Biochemist: The target is the IRS-type PTB domain of human Docking protein 1.

Target sequence: EGSQFWVTVQRTEAAERCGLHGSYVLRVEAERLTLLTVGAQSQILEPLLSWPYTLLRRYGRDKVMFSFEAGRRCPSGPGTFTFQTAQGNDIFQAVETAIHRQKAQGKAG

Starting binder: PPPPSEREIEIEEEAEVSSSSGGGRRLVRVRIRIRVLTLPYDDEPDDEEALRAFAAVFIAFRQ

All structures and binding effects here are computed predictions, not experimental measurements.

What does the binder edit F54W do?

Structural biologist: F54, in the binder's helix, lies against target R58, Y59, G60, S67, F68, E69 and T80. Tryptophan is predicted to be tolerated, with no clear gain, so phenylalanine stays. The larger ring hydrogen-bonds to target E69 and T80 but loses contact with G60, and the gains and losses may cancel.

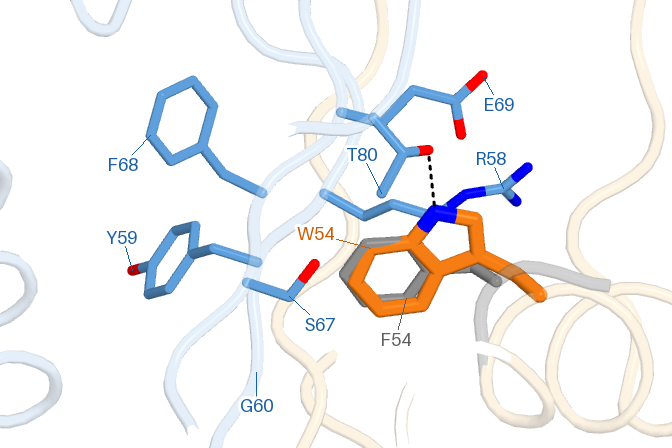
F54W beside target R58, Y59, E69 and T80, with the old side chain gray, the new one orange and target residues blue. The close-ups each come from a single predicted structure, whose polar contacts are dashed; a bond that most other predictions lack is treated as absent in the text.

Biochemist: What about I32Q, L39M and L51W together?

Structural biologist: In the binder's second strand, I32 grazes target D62 and L39 rests on target L56, while helical L51 brushes target R58. The variant is predicted to bind more weakly and is dropped. It has no reliable placement on the target, so contacts cannot identify the cause.

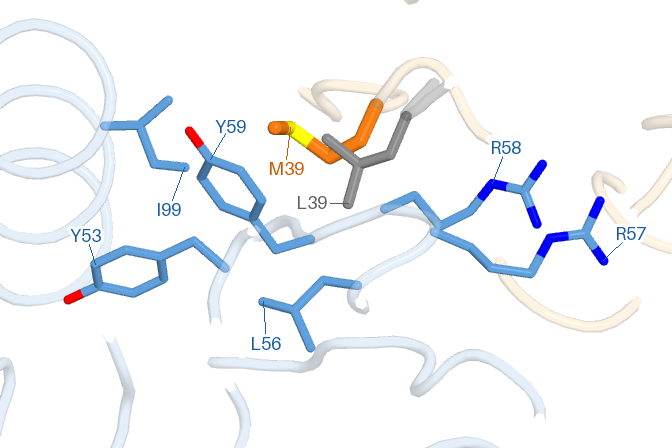
L39M near target L56, Y59 and I99, with the old binder laid onto the new pose.

Biochemist: And V57F?

Structural biologist: V57, in the binder's helix, touches target T82. With phenylalanine, the design is predicted to bind more tightly and becomes the running best. The ring meets target T12 and T80, probably covering surface that valine cannot reach. Binder R33 also gains a backbone hydrogen bond with target R61.

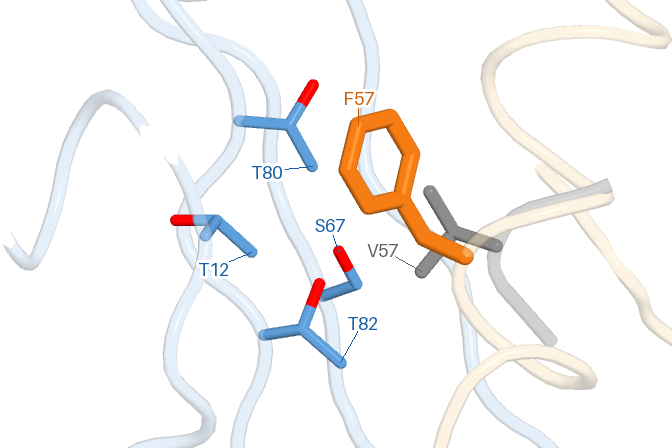
V57F with target T12, S67, T80 and T82.

Biochemist: How do L39S, F54W and F61Q fare?

Structural biologist: Binder L39 now contacts target L55, L56 and R57, F54 covers the target strands around S67, and helical F61 touches target Q10, R11 and T12. The combination is predicted to be severely damaging and is discarded. No dependable pose emerges. Since F54W alone is tolerated in the starting design, making two hydrophobic contacts polar is a plausible cause, though neither edit is isolated.

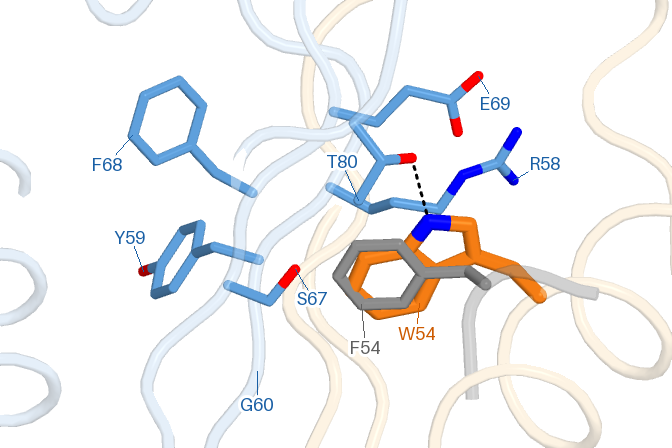
F54W among target R58, Y59, S67, E69 and T80.

Biochemist: What happens with R31W, D46Q and R62W?

Structural biologist: On the binder's second strand, R31 skims target R61 and D62. Its loop residue D46 and helical R62 form salt bridges with target R58 and D62, respectively. This variant is predicted to bind more weakly, so the running best stands. Both bridges become hydrogen bonds, binder W62 leans on target D62 and V64, and W31 remains peripheral. Lost charge pairing may contribute, but the edits cannot be separated.

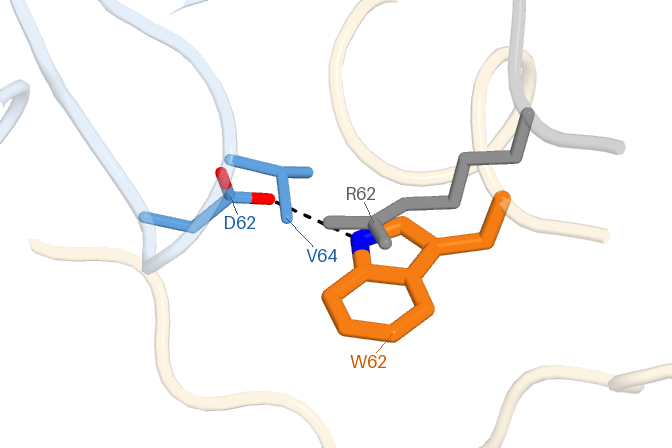
R62W beside target D62 and V64.

Biochemist: And R62Y by itself?

Structural biologist: Binder R62 again starts out paired with target D62. The edit is predicted to be advantageous and joins V57F in the running best. Tyrosine only brushes target D62, V64 and M65, which explains little. The benefit may be indirect, since binder F61 moves from target R11 and T12 onto V64, M65 and Q84.

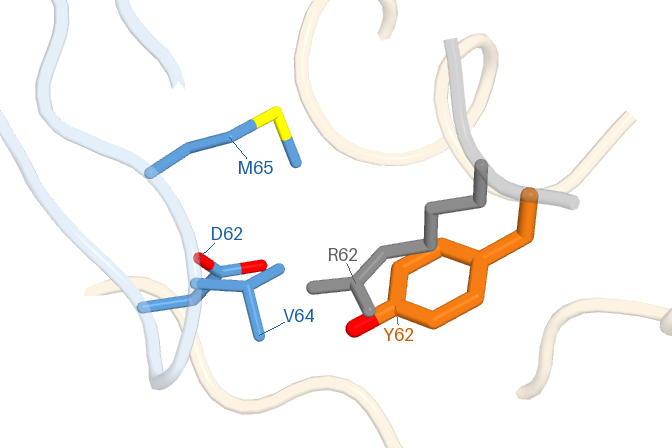
R62Y beside target D62, V64 and M65.

Biochemist: What comes of E6D, V36I and L37I?

Structural biologist: E6, in the binder's first strand, forms a salt bridge with target K103. In its second strand, V36 grazes target R57 and R58, while L37 touches target L56, Y59 and I99 and pairs backbones with R57. The variant is predicted to bind more tightly, and all three edits carry forward.

The pose shifts. Binder I37 now pairs backbones with target Y59 and nestles against Y59 and F92, binder R35 takes over from R33 in pairing with target R61, and binder I36 rests on target R58. Binder D6 sits near the like-charged target E96. The realigned strand may fit better, but no single edit can take the credit.

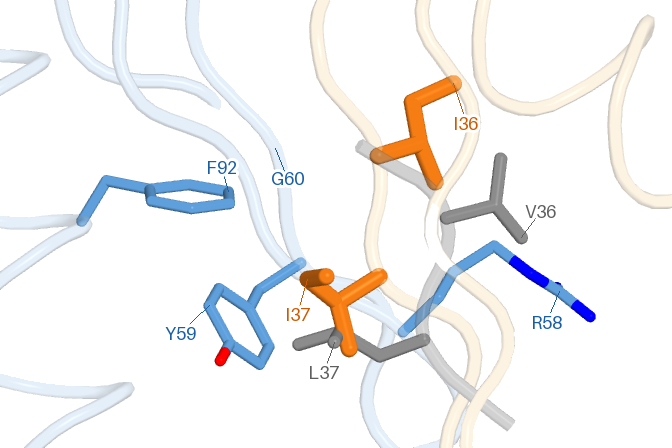
L37I and V36I with target R58, Y59, G60 and F92, the old binder overlaid on the new pose.

Biochemist: What does F57T do?

Structural biologist: Binder F57 spans target T12 and T80. Threonine is predicted to be damaging and is not kept. It holds target T80 but loses T12, presumably for lack of reach, and binder F61 slips off target V64 and Q84.

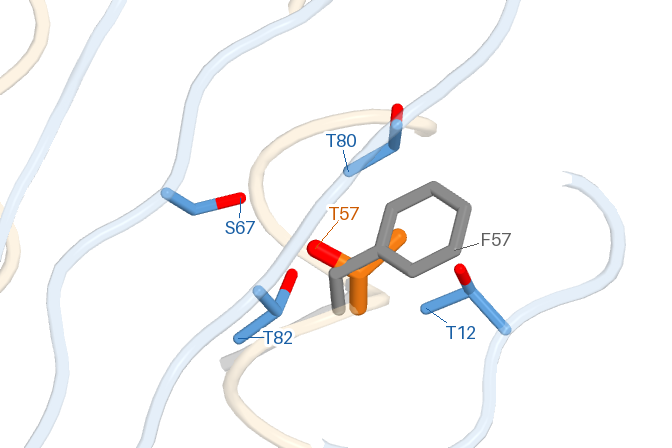
F57T with target T12, S67, T80 and T82.

Biochemist: How about R33H, A50S and F61Y?

Structural biologist: The binder's strand residue R33 lightly touches target R61 and D62. In its helix, A50 grazes target R58, and F61 sits on target V64, M65 and Q84. Together the edits are predicted to be damaging, and none is kept. Binder H33 and Y61 preserve the old contacts, while S50 hydrogen-bonds to target R57 and R58. Serine favors helices less than alanine does, but the contacts themselves do not explain the loss.

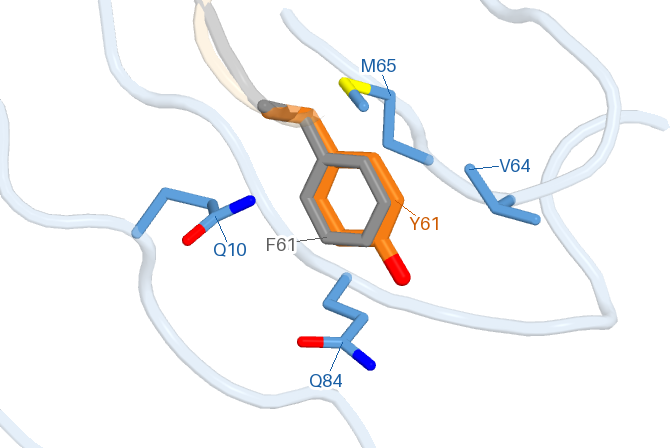
F61Y with target Q10, V64, M65 and Q84.

Biochemist: And R33H and F61Y with S20R?

Structural biologist: S20, in a binder loop, has no lasting target contact, and the other two start as before. Predicted binding is about unchanged, so the running best stays. Binder R20 finds no steady partner either, and H33 and Y61 keep the same neighbors. This casts suspicion on A50S in the previous variant, without isolating it.

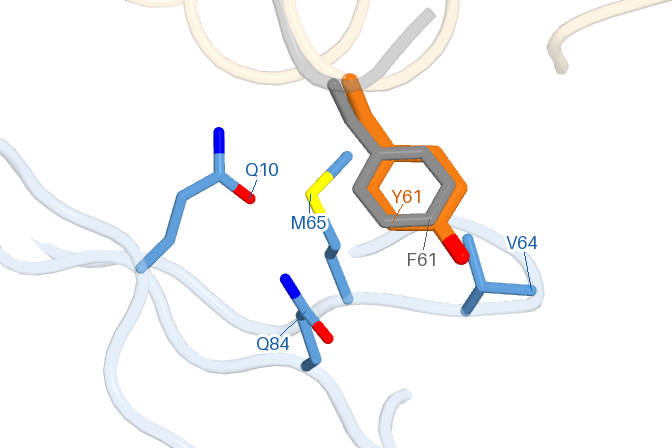
F61Y in this variant, beside target Q10, V64, M65 and Q84.

Biochemist: What about F57S?

Structural biologist: The binder's F57 ring lies on target T12 and T80. With serine, the design is predicted to bind more weakly, so phenylalanine remains. Serine scarcely reaches target T80, and binder F61 again leaves target V64 and Q84. Valine, threonine and serine all trail phenylalanine, suggesting that this position needs bulk.

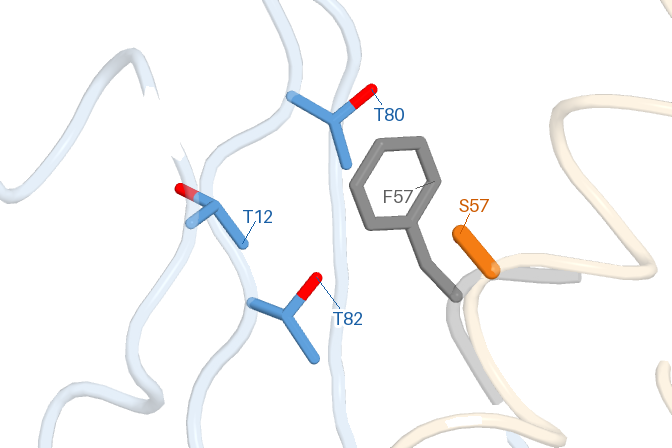
F57S with target T12, T80 and T82.

Biochemist: How does I34R fare?

Structural biologist: I34, in the binder's second strand, makes only glancing contact with target R61 and D62. Arginine is predicted to be highly damaging and is rejected. The binder cannot be placed with confidence. Repulsion from target R61 is conceivable, as is disruption of the binder's own fold.

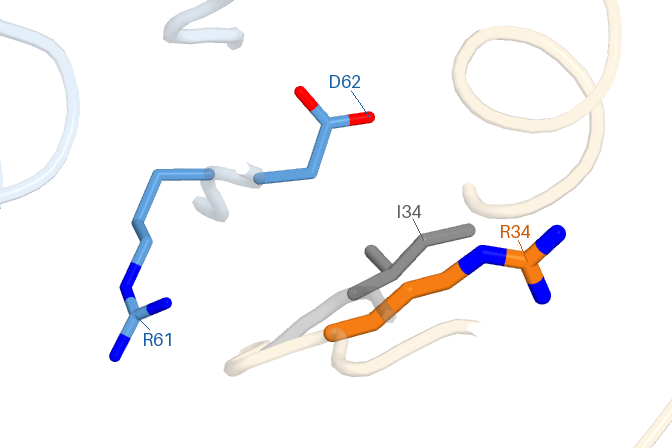
I34R near target R61 and D62.

Biochemist: And I37T?

Structural biologist: Binder I37 bonds to the backbone of target Y59 and lies against Y59 and F92. The variant is predicted to bind more weakly, leaving isoleucine in place. Threonine retains both interactions with target Y59 but loses F92. Both side chains are beta-branched and suit strands, so the smaller hydrophobic surface is the likely cost.

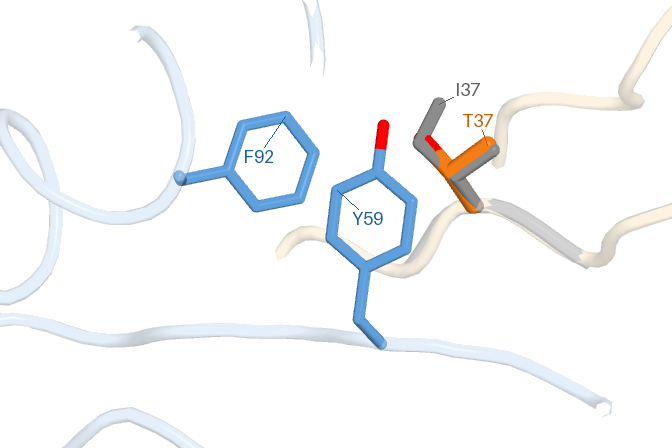
I37T with target Y59 and F92.

Biochemist: What happens with I34E?

Structural biologist: Binder I34, as before, just skims target R61 and D62. This design is predicted to bind far more weakly and is set aside. Again there is no trustworthy pose. Because opposite charges both do harm, simple repulsion is an inadequate explanation. More likely, isoleucine supports the strand or the binder's core.

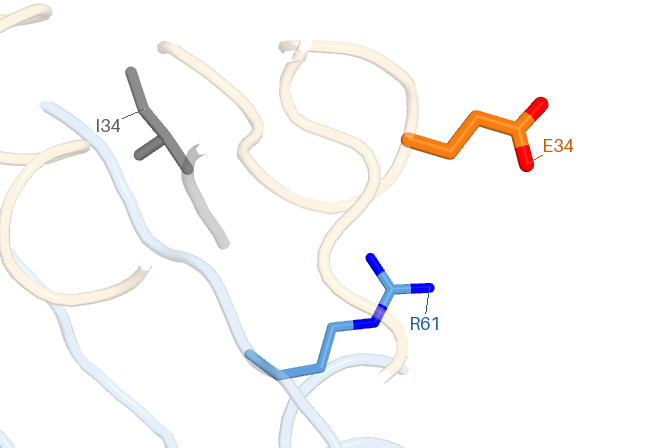
I34E near target R61, with the old binder superposed on the new pose.

Biochemist: What about R33H, E44V and F61Y?

Structural biologist: E44, in a binder loop, forms a salt bridge with target R57. Binder R33 still brushes target R61 and D62, and F61 covers target V64, M65 and Q84. The edits are predicted to be tolerated, with no real gain, and are not adopted. Binder H33 and Y61 maintain those contacts, and V44 leans on target R57. A new salt bridge from binder D43 to target R73 may offset the lost one.

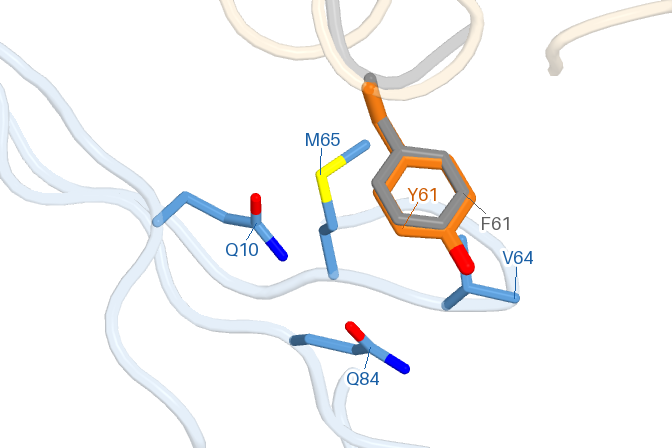
F61Y alongside target Q10, V64, M65 and Q84.

Biochemist: Which design is best overall?

Structural biologist: The one carrying E6D, V36I, L37I, V57F and R62Y. It is predicted to bind far more tightly than the start, with moderate confidence in the modelled interface.

Final binder: PPPPSDREIEIEEEAEVSSSSGGGRRLVRVRIRIRIITLPYDDEPDDEEALRAFAAFFIAFYQ

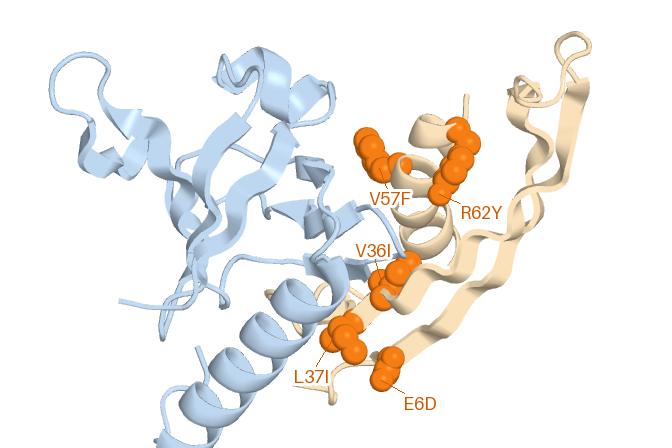
The final complex, with the target pale blue, the binder pale orange and side chains that differ from the start as orange spheres.

Biochemist: What does this target want from a binder?

Structural biologist: The predictions favor a strand whose residues 35, 37 and 39 pair backbones with target R61, Y59 and R57. Hydrophobic side chains accompany that pairing, with binder I37 against target Y59 and F92, and binder L39 against target L56, Y59 and I99.

They also favor an aromatic helix face, with binder F54, F57, F58 and F61 covering the target's sheet. Position 57 does best with a large ring, while tryptophan at 54 and tyrosine at 61 appear acceptable. At binder position 62, tyrosine is preferred to arginine. Acidic loop residues complement target R57 and R73, although binder E44 seems replaceable.

The predictions argue against small side chains at binder position 57, a smaller polar one at 37, and making 39 and 61 polar together. They also disfavor either charge at 34, even though that residue hardly meets the target.